The binder covers a mostly helical surface of an AlpA family transcriptional regulator from Rhodobacterales, where aromatic and aliphatic side chains lie among charged ones. The target sequence may represent a single domain of the protein.

Target: MKEVTTDESPFLSVSQLAERYGVSVDCIWRWKRKGSFPKAYKLSSGCTRWRVADIQAHENTLETCFVERLDFQIAC

Starting minibinder, 75 residues: PSVRERLIAAIFEVAREMGVSLERMISKEAELSEILSKRFREAERVLAEGPSEEAQEKVSRIVDRAREDIRRILQ

Computed backbone of the complex, before any changes:
Amino acid sequence: MKEVTTDESPFLSVSQLAERYGVSVDCIWRWKRKGSFPKAYKLSSGCTRWRVADIQAHENTLETCFVERLDFQIAC
Amino acid sequence: PSVRERLIAAIFEVAREMGVSLERMISKEAELSEILSKRFREAERVLAEGPSEEAQEKVSRIVDRAREDIRRILQ
């Protein structure tokens, strides 16, 4: 029987994040190490996950800052 | 929407069409900023001649050219 996988899971695995961003799993681990990526949660030994809400907030922040910088530079 | 808003939106429209990540868009910020600044100034010059149907058509064509520039940068 397949592990519980719901479309509305509040957590993302490293594989799901790699797929989401179109990068390797190693890339996700590197981002986690650098500290500029949302904090991961150890749900158990060998089970590291990210909250969907934290990933969405991170993406919104990066996008907002990018848009604000562009908007400011274009107006100059 | 203002010309500035349309130009910024064009980046996201093109990125979606091409499947380009936000991180790649950010990595090209300098190039994107430069070409959008040029297109914005072009559009402002057109609009300074007065708001007319012809001026708005010219602005639309400027935005279309901006999309092509964005595609080249994100490619």

Initially, binder helices 1 and 2 meet the target between L62 and A75, with a further contact at target W31. All structures and outcomes here are computed, and none has been tested experimentally. Each trial makes its changes to the incumbent, the best binder so far, and is compared with it.

Problem: In trial 1, what does E23V do in binder helix 2?

Solution: It is predicted to boost binding greatly and is carried forward. E23 touches target W31, whereas V23 touches both W31 and Y21. Binder S21 also gains a hydrogen bond to the backbone of target Y21. A small nonpolar group probably suits these aromatic neighbours better than a carboxylate, which is costly to remove from water.

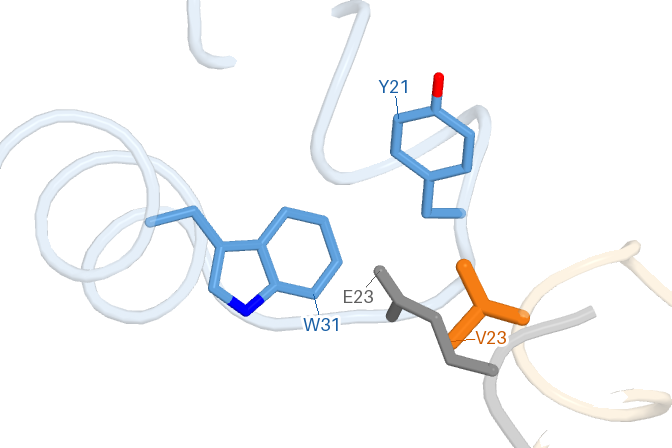
E23V beside target Y21 and W31, with the old side chain gray, the new one orange and target residues blue. Dashes in these pictures mark polar contacts in a single prediction; the text goes by what most predictions agree on, which may be fewer bonds.

Problem: Trial 2 makes S33A in helix 2. How does it compare?

Solution: Predicted binding is about the same, so the incumbent stays. Alanine keeps contact with target Q73 but lacks the hydroxyl for serine's hydrogen bond, which apparently contributes little here.

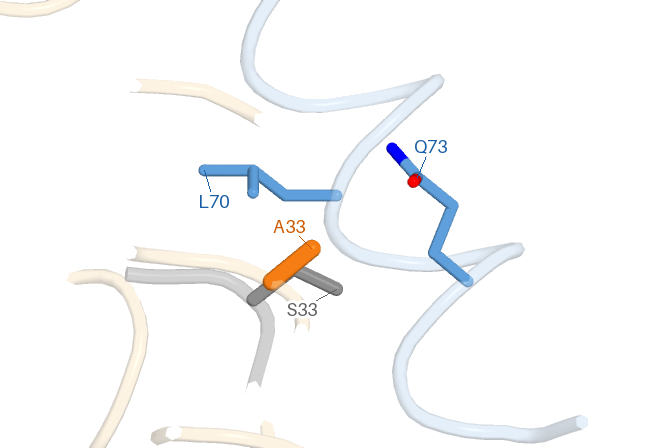
S33A with target L70 and Q73.

Problem: What follows from I8R, in helix 1, in trial 3?

Solution: The variant is far inferior by the score. I8 nestles against target V67, L70, D71 and I74. R8 retains only D71, forming a salt bridge while binder R4 loses its own. The likely cost is giving up nonpolar contact merely to swap one salt bridge for another.

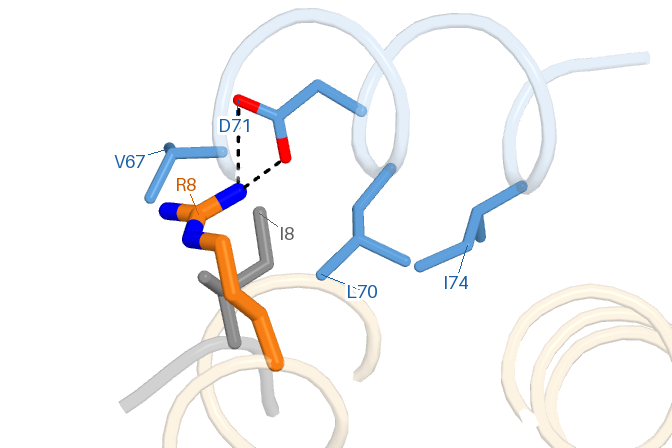
I8R with target V67, L70, D71 and I74.

Problem: Trial 4 places L22W in helix 2. What is the effect?

Solution: It is predicted to bind much more weakly. L22 lies against target E59, L62 and E63, but the tryptophan variant cannot be placed reliably. Its large, rigid ring may not fit there.

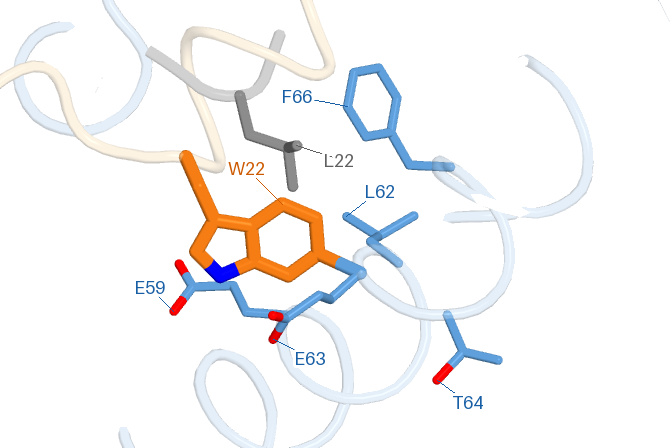
L22W with target E59, L62, E63, T64 and F66.

Problem: How does F12V+S33A, spanning helices 1 and 2, fare in trial 5?

Solution: The pair underperforms heavily in silico, with no dependable binding arrangement. Since S33A alone is neutral, suspicion falls on F12V. Valine may be too short to cover the surface that F12 meets at target E63, F66 and V67.

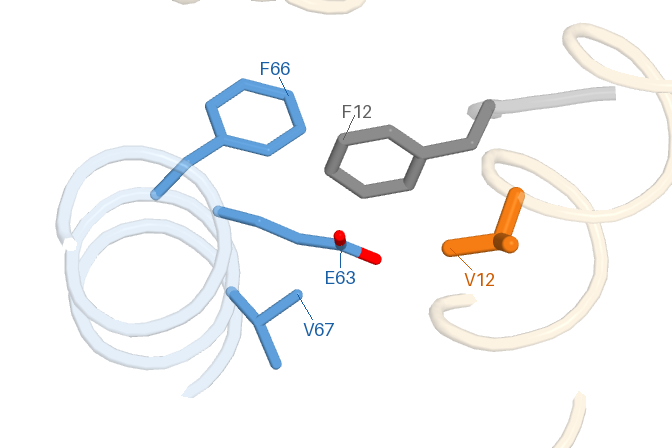
F12V with target E63, F66 and V67.

Problem: Trial 6 combines S21T, in the loop before helix 2, with E29V in that helix. What results?

Solution: Together they are predicted to diminish binding sharply, and the complex becomes uncertain. S21 hydrogen bonds to the backbone of target Y21, while E29 touches target F66 and forms a salt bridge with R69. Valine cannot make that bridge, but threonine's branch could also disturb the loop.

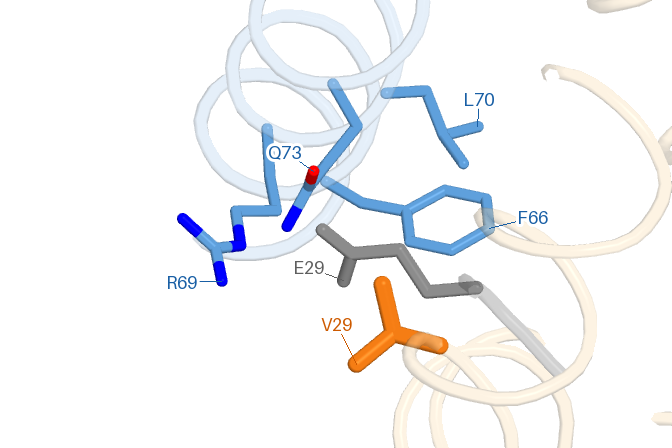
E29V with target F66, R69, L70 and Q73.

Problem: What does V23L+I35L, both in helix 2, do in trial 7?

Solution: By the score, it is far inferior. L23 touches target Y21 and W31 just as V23 does, and binder position 35 has no steady target contact with either side chain. Binder S33 loses its hydrogen bond to target Q73, but trial 2 tolerates that loss. The contacts leave this drop unexplained.

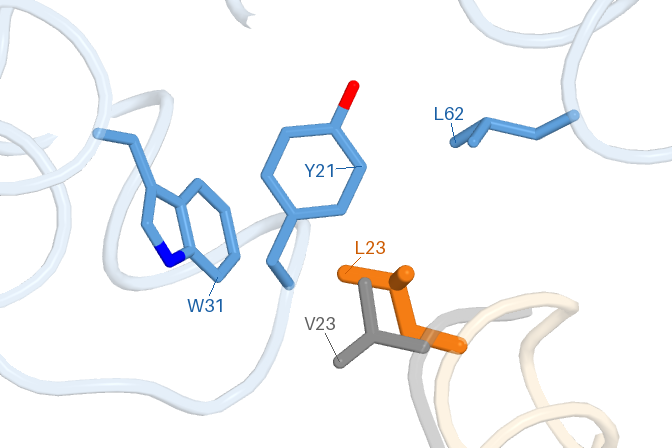
V23L with target Y21, W31 and L62.

Problem: Trial 8 pairs R4K in helix 1 with M25Q in helix 2. How does it do?

Solution: Much weaker binding is predicted, and the binder's placement is unreliable. R4 touches target I74 and pairs with D71, while M25 rests against target F66. Lysine keeps the charge with a different shape, and glutamine brings a polar amide to an aromatic contact. Either could be responsible.

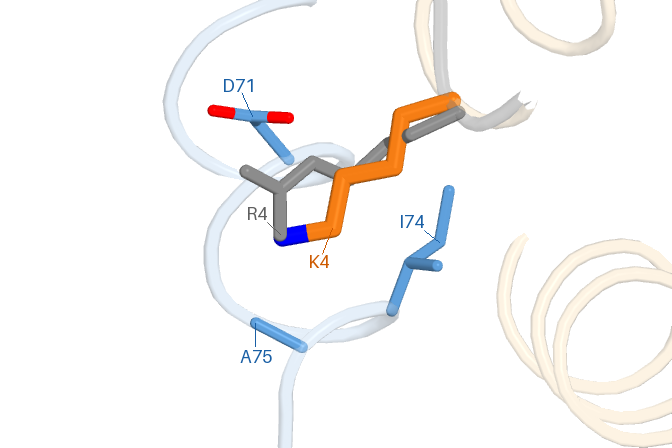
R4K with target D71, I74 and A75, the variant overlaid on the earlier design's pose.

Problem: In trial 9, what happens with I8N in helix 1?

Solution: It underperforms by a wide margin in silico, yielding no trustworthy complex. Asparagine, like arginine, puts a polar group where isoleucine meets target V67, L70 and I74. Both results suggest that this patch needs a hydrophobic partner.

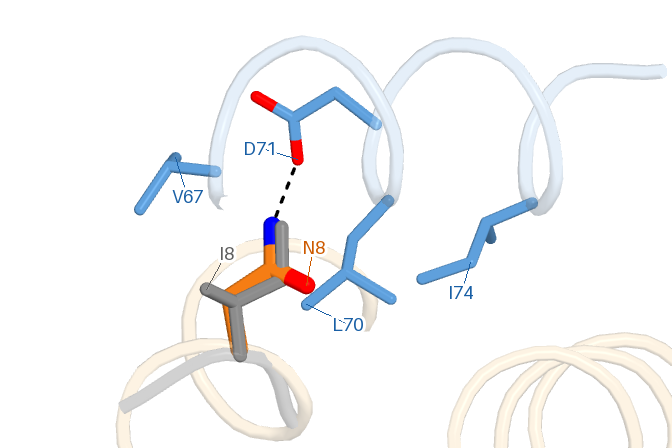
I8N with target V67, L70, D71 and I74.

Problem: Trial 10 makes L22I+R24Q near the start of helix 2. What is the outcome?

Solution: The variant is predicted to bind more tightly and becomes the incumbent. I22 keeps leucine's contacts with target E59, L62 and E63 and adds F66. Q24 reaches target Y21, whereas R24 has no steady partner. Binder I26 gains target L62, although binder S21 loses its hydrogen bond to target Y21. A closer overall fit may explain the gain, but neither change can claim it alone.

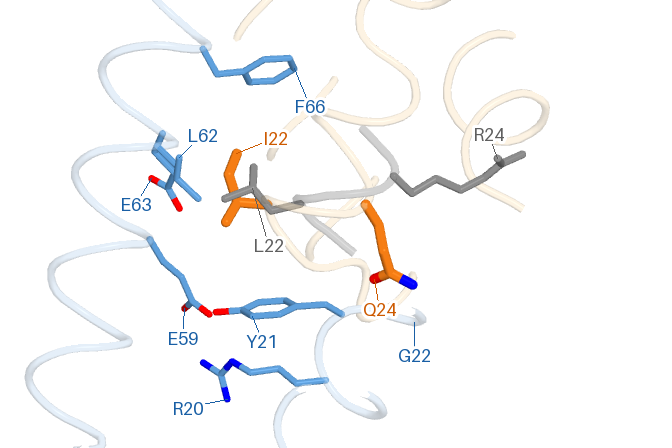
L22I+R24Q with target R20, Y21, G22, E59, L62, E63 and F66.

Problem: What does trial 11 yield with F12L in helix 1 and L36F in helix 2?

Solution: It is roughly level by the score and is not kept. L12 retains target E63 but loses F66 and V67, while F36 adds target L70 to leucine's contact with I74. Binder L32 gains target F66, and binder I8 and I26 lose some contacts. The gains and losses may cancel.

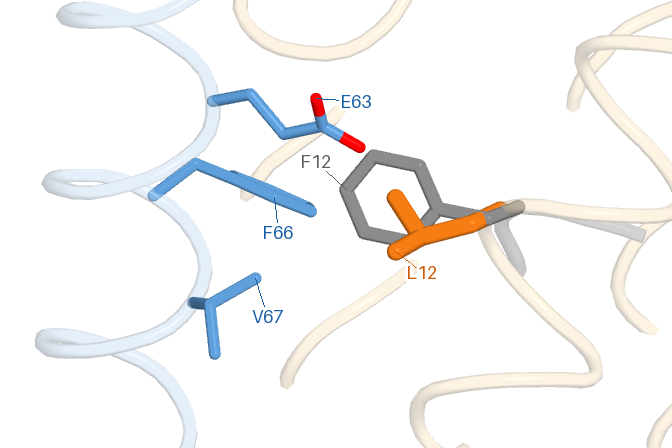
F12L with target E63, F66 and V67.

Problem: Trial 12 joins I11A in helix 1 with M25L in helix 2. How does it compare?

Solution: It outperforms the incumbent in silico, and both changes are carried forward. I11 only grazes target F66 and L70, and A11 makes no steady contact. L25 preserves methionine's contact with target F66, which gains binder L32 and loses binder I22. The nonpolar side chains may settle better around that ring, though the separate contributions are unknown.

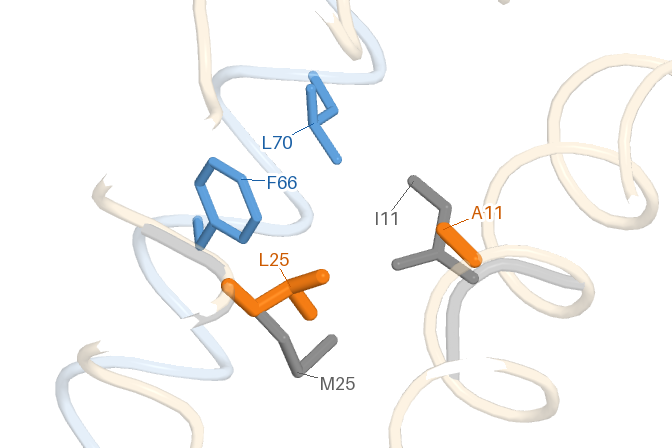
I11A+M25L with target F66 and L70.

Problem: What does I22H, in helix 2, do in trial 13?

Solution: It is predicted to diminish binding greatly. The fit of I22 against target E59, L62 and E63 gives way to an uncertain placement. Together with L22W, this suggests that the site prefers an aliphatic side chain to a ring, despite its acidic neighbours.

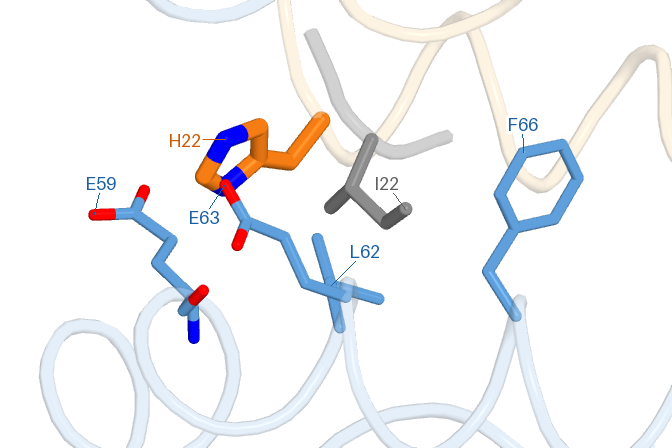
I22H with target E59, L62, E63 and F66.

Problem: Trial 14 introduces Q24Y+L25Y in helix 2. What follows?

Solution: The pair is far inferior by the score, and no convincing complex emerges. Q24 meets target Y21, and L25 meets target F66. Aromatic rings often pair well, but adjacent tyrosines may crowd this surface. The trial does not separate their effects.

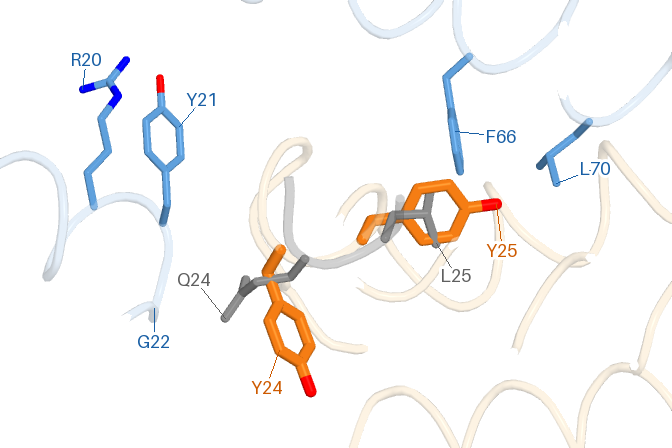
Q24Y+L25Y with target R20, Y21, G22, F66 and L70.

Problem: How does R4K in helix 1 combine with I22S in helix 2 in trial 15?

Solution: R4K+I22S is predicted to bind much more weakly. K4 keeps the salt bridge to target D71 and adds a hydrogen bond to its backbone, but loses A75. S22 hydrogen bonds to target E63 while losing E59 and L62. Lost nonpolar contact at binder position 22 is a plausible cause, although R4K, never tried alone, may contribute.

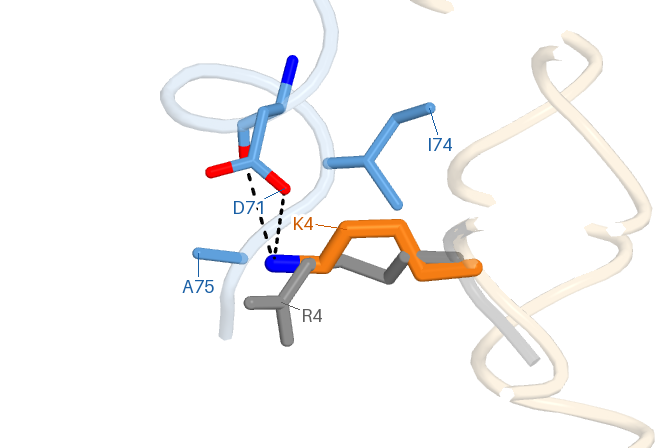
R4K with target D71, I74 and A75.

Problem: Trial 16 makes L36A in helix 2. What is its effect?

Solution: In silico, it underperforms badly. A36 still touches target I74, but binder L32 loses target F66. A methyl group probably buries too little surface to replace leucine, even though the contact survives.

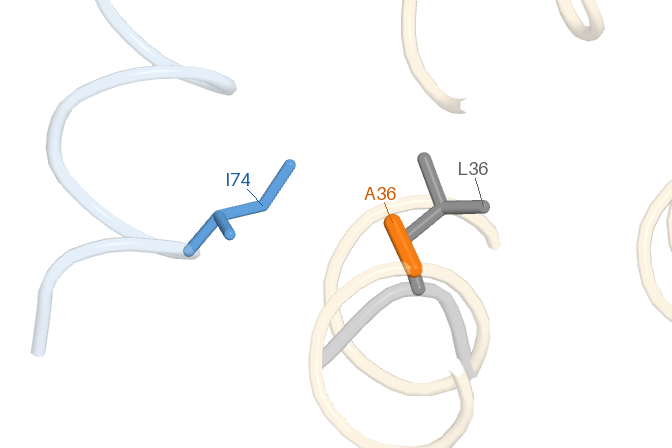
L36A with target I74.

Problem: In trial 17, what comes of F12Y+S21D, in helix 1 and the following loop?

Solution: A large loss of binding is predicted, with the binder's position left in doubt. F12 lies against target E63, F66 and V67, while S21 touches target R20 and Y21 and now hydrogen bonds to the R20 backbone. Tyrosine may bury its hydroxyl unfavourably, or aspartate may fail to replace serine as a hydrogen bond donor.

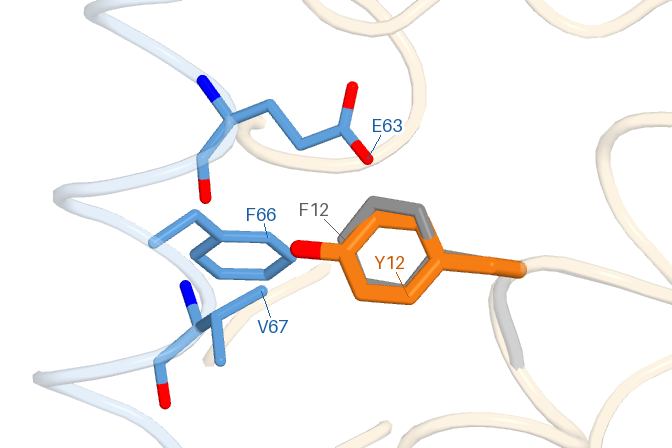
F12Y with target E63, F66 and V67, the variant overlaid on the earlier design's pose.

Problem: Trial 18 places L36E in helix 2. How does it fare?

Solution: It is predicted to bind far more weakly. E36 still reaches target I74, but binder I8 loses target L70, and binder S21 loses its hydrogen bond to target R20. A charge probably suits this nonpolar contact poorly. With L36A and the tolerated pair containing L36F, this points to a need for hydrophobic bulk.

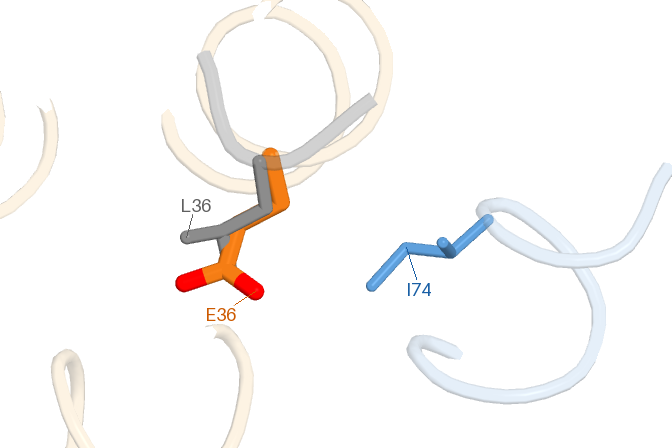
L36E with target I74.

The best design overall comes from trial 12 and carries I11A+L22I+E23V+R24Q+M25L. It is far superior to the start by the score, and its interface is predicted with confidence.

Final sequence: PSVRERLIAAAFEVAREMGVSIVQLISKEAELSEILSKRFREAERVLAEGPSEEAQEKVSRIVDRAREDIRRILQ

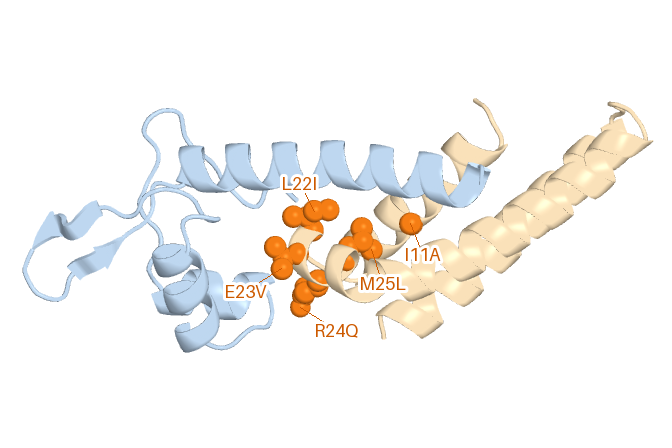
The final complex, with the target pale blue, the binder pale orange and side chains that differ from the start as orange spheres.

The predictions favor hydrophobic coverage of target L62, F66, V67, L70 and I74. On the binder, that means isoleucine at 8, a sizeable nonpolar side chain at 12, isoleucine or leucine at 22, and leucine or similar bulk at 36. Binder L25, I26 and L32 gather around target F66, and binder F40 helps cover target I74. Beside target Y21, valine is favored over glutamate at binder position 23, with S21 and Q24 alongside.

The favored design also keeps salt bridges from binder R4 to target D71 and from binder E29 to target R69, although neither is tested in isolation. The hydrogen bond from binder S33 appears dispensable. On the binder, the predictions argue against polar side chains at 8, rings at 22, and small or charged side chains at 36, and against trading nonpolar coverage for a new salt bridge or hydrogen bond.